User: What chemical problem does this site on a helix-turn-helix transcriptional regulator from Eubacteriales pose for an antibody Fv?

Target: MNVTYKKLWKLLIDKQITAADIRRATELSSCTMSKLRHDEPVSITVLLKVAAVLDCDISDMCEFEKSSVDR

Starting heavy and light chains: VH: QVQLVQSGAEVKKPGSSVKVSCKASGGPIYYYPFSWVRQAPGQGLEWMGGIIPHRGTTNYAQKFQGRVTITADESTSTAYMELSSLRSEDTAVYYCARSMIIFLRGSGGAGSTMSIWGQGTTVTVSS VL: QSALTQPASVSASPGQSITISCTGTSSDIGGYGAVSWYQQHPGKAPKLLIFDVSKRPSGVSHRFSGSKSGNTASLTISGLQAEDEADYYCSSSRDPTNAVFGTGTKVTVL

A model of the two together, with the target as the first chain:
């Protein structure tokens, strides 16, 4: 199982919100923003902060997808 | 979905304090901005102050600076407003509201809009 | 921290359109502040009607529209109905933990 934040980036485009807006409003580090951009896992706390800023549910920002490569 | 339920009506003497609670149900409050707004009988809405609980950031209208304290408790999903040194002109209905953030085009800043309101708490200050 | 200025009252007959003005300064409405409008029926809590100048929350009638020009924001109610009789407040915010309200407008449906 891998996480994807494709929903998040689509939501930002639809709302005309930039990544800089999110970083400024949430005070997330550039490292954390990079993880969101590259579909890397982040803490639930990060997702709660972004959801509050966007006034949405976590399910509106991410989903799990099956990995194409097993370890 | 999210509802804000405030504590019950209070009758207070001048010089005392009141603490109003605002409990969220159906969702968390810790990451959302909250505002407190009052309305004296027959008067308009007056913004008192706000908080972003997870940052510990508070801001108070100048009129209430020094008399108002706004806090939040994550474990109970409850915001509080305490107003001290009560006077008869503090007789009003006190509302809490959860806000959504509005990104300001042109300035790069952010504002807020009070999207979910509590039912209000009547505070009467009389001798 | 001066309140935003609104007319004290506006009235019209059912089916007509009205516009409520909300005048501030370059430091609030004219300075790109987030403008919102609230409807309040007697004995009830305020309800968000318009946010970010002109956007409607889900469930708010398309008869309500908002705009801004210079230091003045406007709320227009078209096709006025009896249930629109209420008090209306504008608000401006430039900080997530700060806001200012207008003086309020009573709308009467004749």
């Amino acid at each position: 199982m891998n996480v994807t934040y494709k929903k998040l980036w689509k939501l930002l485009i639809d709302k005309q919100i930039t990544a800089a807006d999110i970083r400024r409003a949430t005070e997330l580090s550039s490292c954390t923003m990079s993880k969101l951009r590259h579909d890397e896992p982040v803490s639930i706390t990060v997702l709660l902060k972004v959801a509050a800023v966007l006034d949405c549910d976590i399910s509106d920002m991410c989903e799990f997808e099956k990995s194409s490569v097993d370890r | 979905q999210v509802q804000l339920v405030q504590s019950g009506a209070e009758v207070k003497k001048p010089g005392s304090s009141v603490k109003v609670s605002c409990k969220a149900s159906g969702g968390p409050i810790y990451y959302y901005p909250f505002s407190w707004v009052r309305q004296a009988p027959g008067q308009g809405l007056e913004w008192m102050g706000g908080i972003i609980p997870h940052r510990g950031t508070t801001n108070y209208a100048q009129k209430f600076q020094g008399r108002v304290t706004i806090t939040a408790d994550e474990s109970t999903s409850t915001a509080y407003m305490e107003l001290s040194s009560l006077r008869s002109e503090d007789t009003a209905v006190y509302y809490c509201a959860r806000s959504m953030i509005i990104f300001l085009r042109g300035s790069g800043g952010a504002g807020s809009t009070m999207s979910i309101w509590g039912q209000g708490t009547t505070v009467t200050v009389s001798s | 921290q001066s309140a935003l200025t609104q007319p004290a009252s506006v009235s019209a007959s059912p089916g007509q359109s009205i516009t409520i003005s909300c005048t501030g300064t370059s430091s609030d409405i004219g300075g790109y502040g987030a403008v919102s409008w609230y409807q309040q029926h007697p004995g009830k809590a305020p309800k968000l009607l318009i946010f970010d100048v002109s956007k409607r929350p889900s469930g708010v009638s398309h008869r309500f529209s908002g705009s801004k020009s210079g230091n003045t924001a406007s709320l227009t109610i078209s096709g006025l109905q009896a249930e629109d009789e209420a008090d209306y407040y504008c608000s401006s915010s430039r900080d997530p933990t700060n806001a200012v309200f207008g003086t309020g407008t009573k709308v009467t449906v004749l």

Expert: It mixes small nonpolar side chains with charges of both signs, so a binder must cover greasy surface without stranding a charge. All structures and outcomes here are computational predictions, presumably reasonable but not measured. Numbering is sequential along each chain, and each variant is compared with the template, the best design so far.

User: What does light G33→A + N98→T do?

Expert: This variant is expected to be a stronger binder and becomes the template. The start has no reliable pose, and neither new residue, in CDR-L1 and CDR-L3 respectively, steadily touches the target, so contacts don't explain the gain.

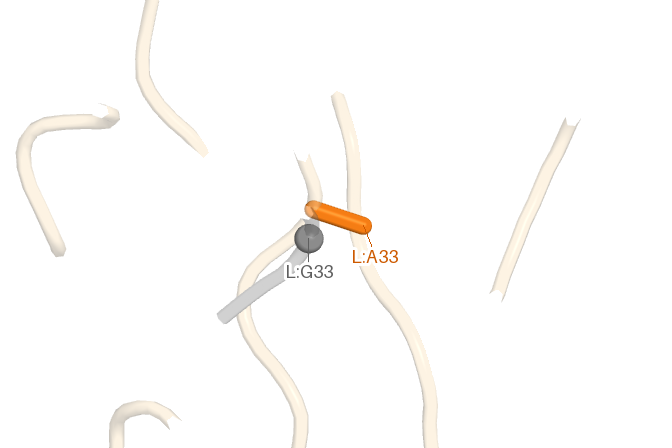
Light G33→A, with old side chains gray, new ones orange and target residues blue, though none is near enough to draw here. These views use one predicted model apiece and draw its polar contacts as dashes; the text follows the consensus of the predictions, so the two can differ.

User: And heavy R105→W, in CDR-H3?

Expert: Expect a much weaker binder. Arginine forms a salt bridge with target D21, which neutral tryptophan cannot do, and the variant has no dependable pose.

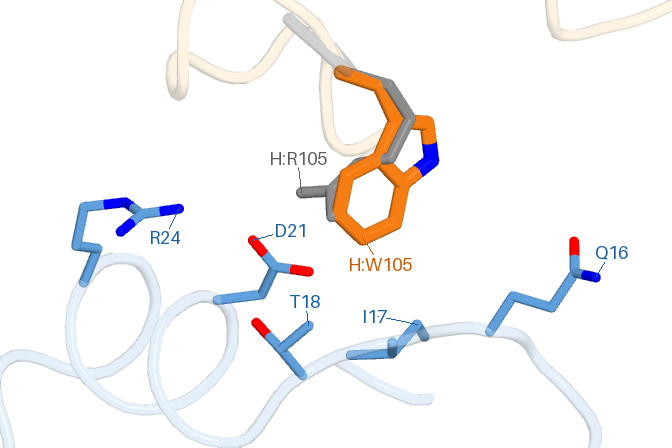
Heavy R105→W laid onto the earlier pose, near target Q16, D21 and R24.

User: Heavy T57→K + A110→I?

Expert: The expected result is a stronger binder, so both swaps stay. In CDR-H3, isoleucine reaches target A25, where alanine had no steady contact. That nonpolar packing may help, though the swaps aren't separated. Position 57, in CDR-H2, holds no steady contact before or after.

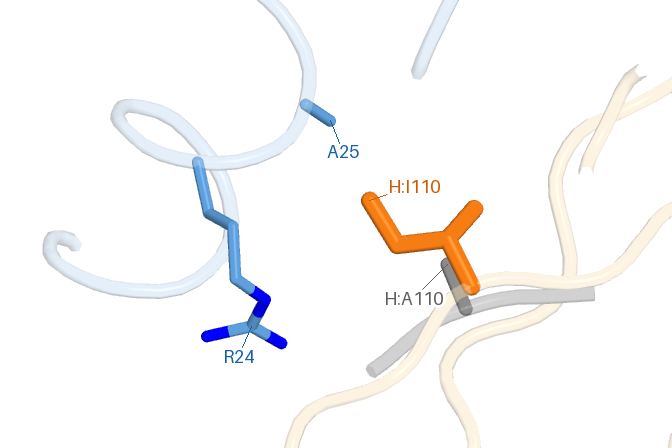
Heavy A110→I beside target R24 and A25.

User: What about heavy R105→S?

Expert: It is expected to be a weaker binder. Short, uncharged serine loses the bridge to target D21. With both a large and a small replacement faring worse, arginine's charge and reach probably matter.

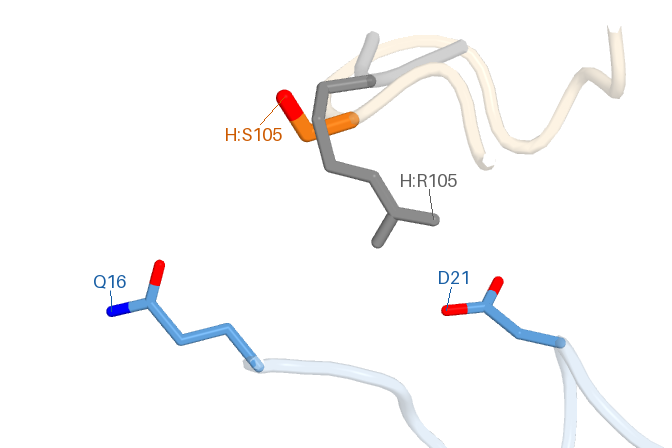
Heavy R105→S near target Q16 and D21.

User: Heavy I29→L + M100→K?

Expert: This pair is expected to make a stronger binder and joins the template. In CDR-H3, methionine only grazes target D55, while lysine rests against it, plausibly favored by the opposite charge, though no salt bridge appears. Position 29, in CDR-H1, stays off the target but could contribute indirectly.

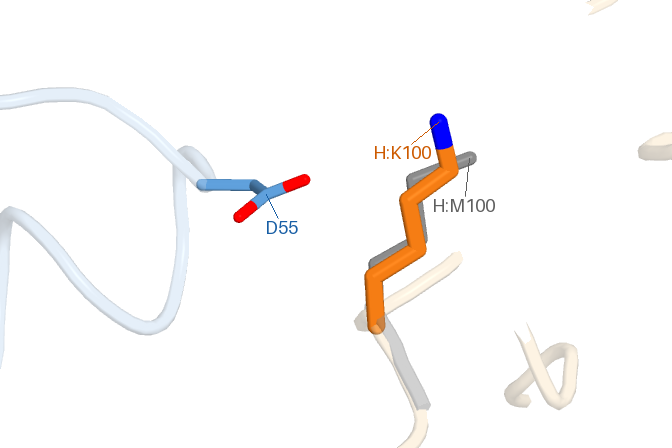
Heavy M100→K beside target D55.

User: How does heavy Y32→W + I101→A fare?

Expert: A much weaker binder is expected. Tyrosine, in CDR-H1, lies against target A52 and D55 and hydrogen-bonds to D55. Tryptophan keeps that bond but shifts its packing to A51 and A52. Position 101, in CDR-H3, brushes target V53 either way. These modest changes don't readily explain the drop.

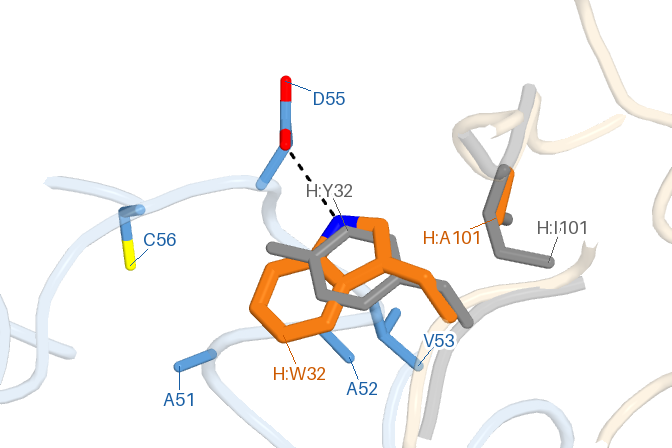
Heavy Y32→W + I101→A among target A51, A52, V53 and D55.

User: Heavy Y31→L + F103→Y?

Expert: This one is expected to be a far weaker binder, with no reliable pose. In the template, heavy Y31 in CDR-H1 covers target T45, L48 and K49, while heavy F103 in CDR-H3 nestles among target I17, D21, A25 and V53. Losing the first ring or adding a hydroxyl to the second could be responsible.

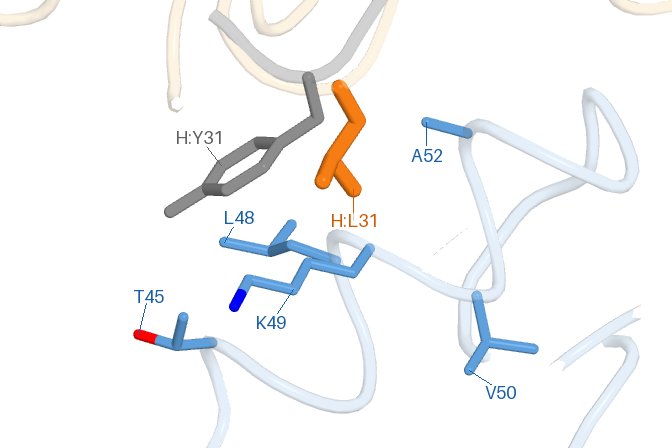
Heavy Y31→L laid onto the earlier pose, near target T45, L48 and K49.

User: Heavy R55→H + F103→H?

Expert: Expect a far weaker binder, again without a settled pose. Heavy R55, in CDR-H2, packs against target E27 and forms a salt bridge with it. Histidine is shorter and mostly neutral, and at 103 it brings polarity to a largely nonpolar patch. Either swap may hurt.

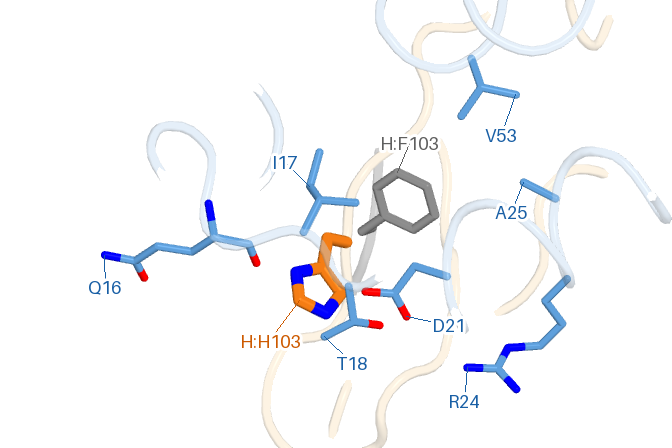
Heavy F103→H near target I17, D21, A25 and V53.

User: Heavy Y31→F + R55→N?

Expert: The variant is expected to be a much weaker binder. Phenylalanine keeps tyrosine's packing partners, but asparagine hardly reaches target E27, and heavy H54 loses contact with target K49. CDR-H2 seems to loosen, although the missing hydroxyl at 31 may also matter.

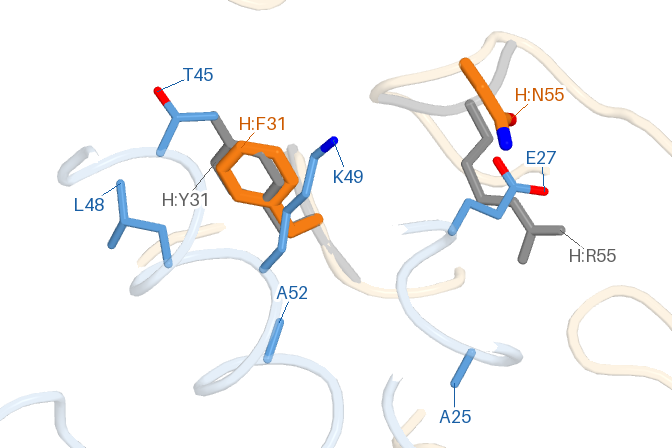
Heavy Y31→F + R55→N with target E27, T45, L48 and K49.

User: Heavy F103→P + I110→F?

Expert: Together they are expected to give a far weaker binder. Proline retains only target I17 from the old ring's partners. Phenylalanine at 110 adds target D21 to isoleucine's R24 and A25, but heavy Y31 loses target T45 and heavy H54 loses target K49, suggesting a wider disturbance.

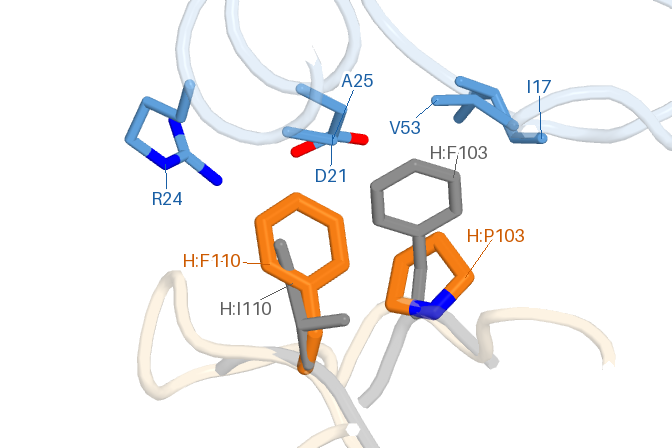
Heavy F103→P + I110→F with target I17, D21, R24 and A25.

User: Heavy Y32→F + G109→Q?

Expert: A far weaker binder is the expectation. Lacking a hydroxyl, phenylalanine keeps target A52 but loses both packing and hydrogen bond with D55. Position 109, in CDR-H3, still just skims target R24, and heavy I101 gains packing against target V53. The lost bond is a plausible cause, but replacing glycine could also strain the loop.

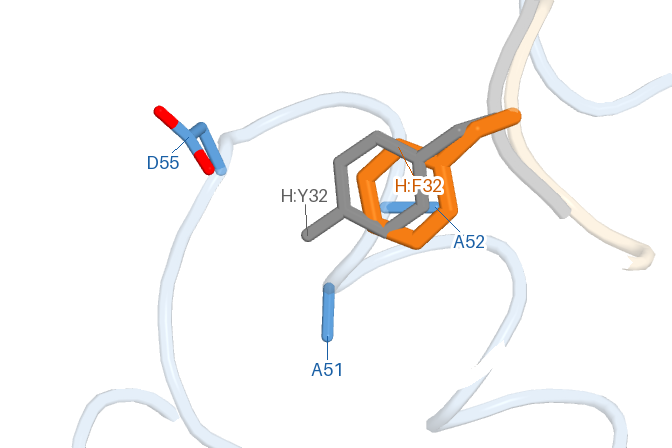
Heavy Y32→F near target A51, A52 and D55.

User: Heavy Y31→D on its own?

Expert: It is expected to be a much weaker binder, and no trustworthy pose emerges. Aspartate might seem suited to target K49, but it probably cannot replace a broad ring lying across that lysine, T45 and L48.

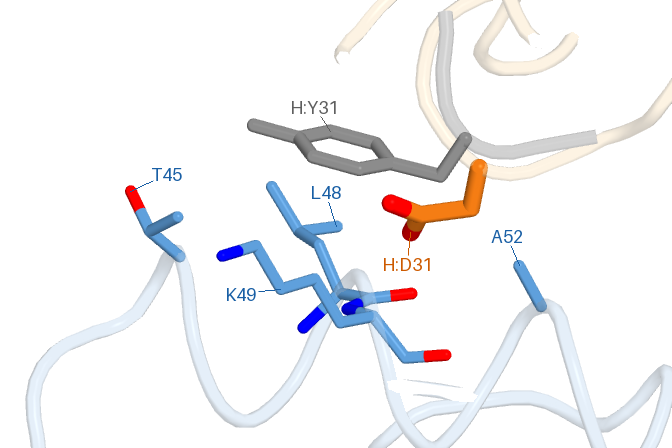
Heavy Y31→D laid onto the earlier pose, near target T45, L48 and K49.

User: Heavy Y31→F + F103→D?

Expert: Expect a much weaker binder, with its pose unresolved. Aspartate at 103 would put a negative charge beside target D21 and nonpolar I17, A25 and V53. That looks unfavorable, but the accompanying swap at 31 prevents assigning blame.

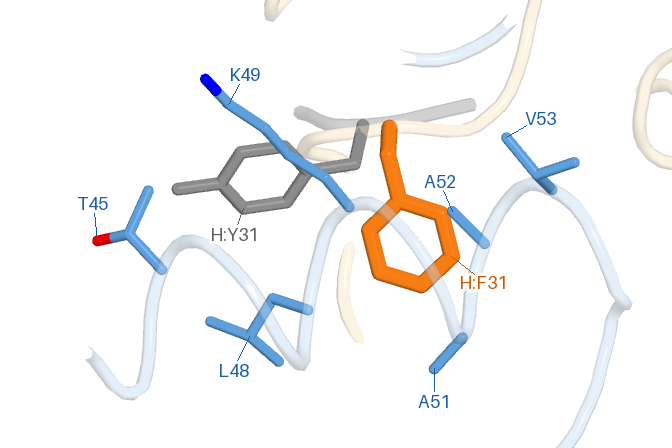
Heavy Y31→F laid onto the earlier pose, near target T45, L48 and K49.

User: Heavy Y31→W + I110→V?

Expert: This is expected to be a far weaker binder. Tryptophan keeps tyrosine's partners, while the shorter valine lets go of target R24 and A25. Heavy I101 gains packing on target V53 and heavy R105 a hydrogen bond to target K15's backbone, yet these apparently cannot offset the lost reach or the bulkier ring.

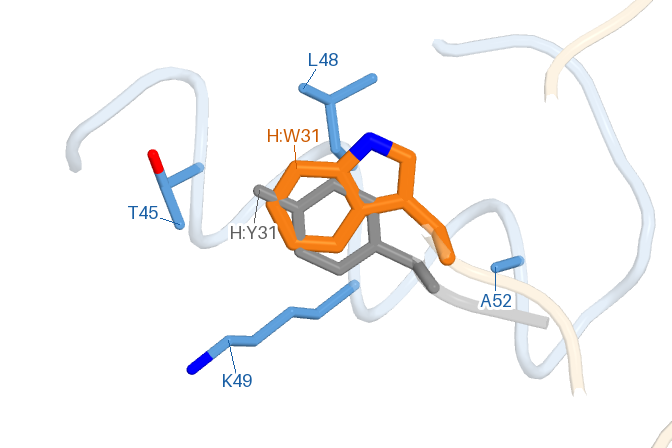
Heavy Y31→W against target T45, L48 and K49.

User: Heavy R55→L?

Expert: This swap is expected to yield a stronger binder and enters the template. Leucine still rests against target E27, and heavy K57 takes over the salt bridge. Position 55 therefore seems to need packing more than charge when a neighbor can supply the latter.

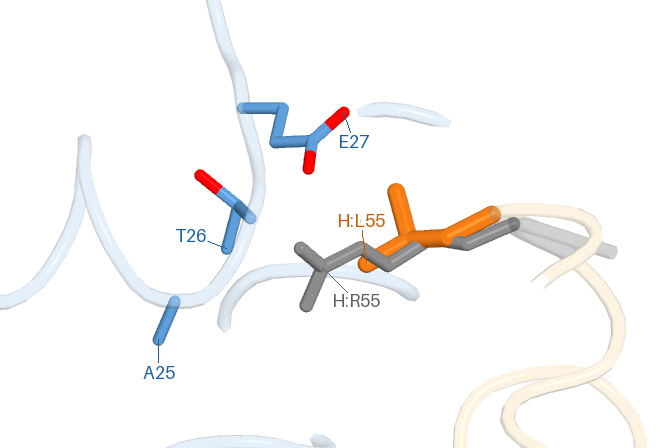
Heavy R55→L near target A25, T26 and E27.

User: Heavy K57→R + R105→T?

Expert: A weaker binder is expected. Arginine at 57 preserves the bridge to target E27. Threonine loses both the bridge to target D21 and a hydrogen bond to target Q16's backbone, making it the likelier cause, in line with the other swaps at 105.

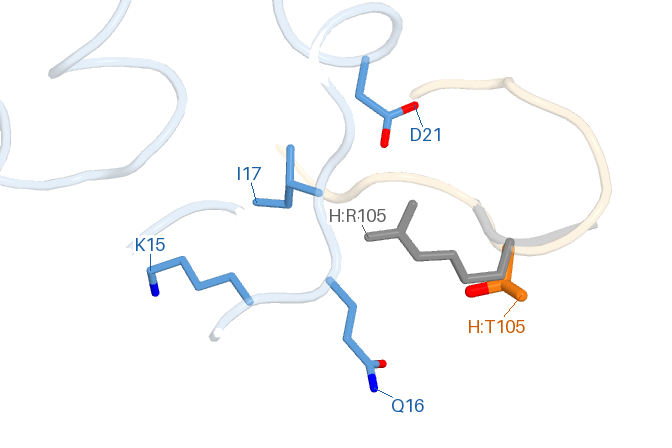
Heavy R105→T near target Q16 and D21.

User: Heavy Y32→M?

Expert: It is expected to be a much weaker binder. Methionine keeps target A52 but gives up the packing and hydrogen bond with D55, suggesting that nonpolar contact alone is insufficient here.

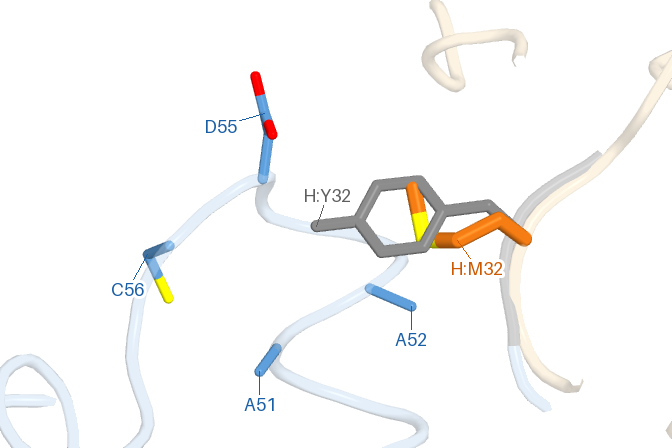
Heavy Y32→M near target A51, A52 and D55.

User: Which design comes out best?

Expert: The one carrying light G33→A + N98→T and heavy I29→L + R55→L + T57→K + M100→K + A110→I. It is expected to be a far stronger binder than the start, with moderate confidence in the modelled interface.

Its sequences: VH: QVQLVQSGAEVKKPGSSVKVSCKASGGPLYYYPFSWVRQAPGQGLEWMGGIIPHLGKTNYAQKFQGRVTITADESTSTAYMELSSLRSEDTAVYYCARSKIIFLRGSGGIGSTMSIWGQGTTVTVSS VL: QSALTQPASVSASPGQSITISCTGTSSDIGGYAAVSWYQQHPGKAPKLLIFDVSKRPSGVSHRFSGSKSGNTASLTISGLQAEDEADYYCSSSRDPTTAVFGTGTKVTVL

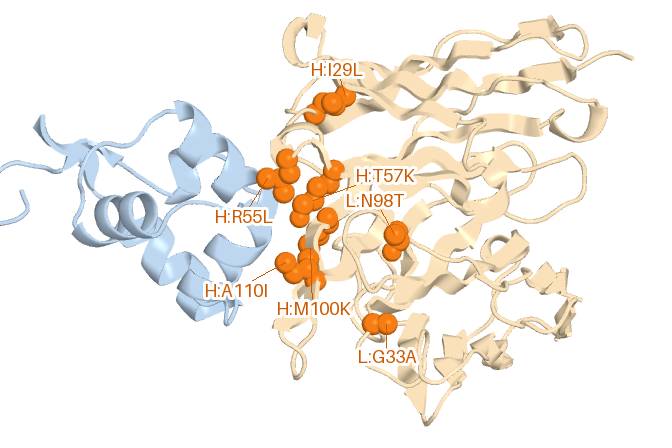
The whole complex, with target pale blue, binder pale orange and side chains differing from the start as orange spheres.

User: What does this target want from a binder?

Expert: The predictions favor heavy-chain loops that combine fitted packing with positive partners for the target's acids. Heavy Y31 covers target T45, L48 and K49, with heavy H54 also against K49. Heavy Y32 offers a ring to target A52 and a hydrogen bond to D55. Heavy F103 fills the patch around target I17, A25 and V53, flanked by nonpolar heavy I101 and I110.

Heavy R105, K57 and R98 pair with target D21, E27 and D55 respectively. Heavy L55 adds packing at target E27, and the backbone of heavy G108 hydrogen-bonds to target R24.

The predictions argue against neutral residues at heavy 105, aspartate at 31 and methionine at 32. Other replacements at 31 and 32, polar residues or proline at 103, and valine or phenylalanine at 110 also look risky, although that evidence comes only from paired swaps.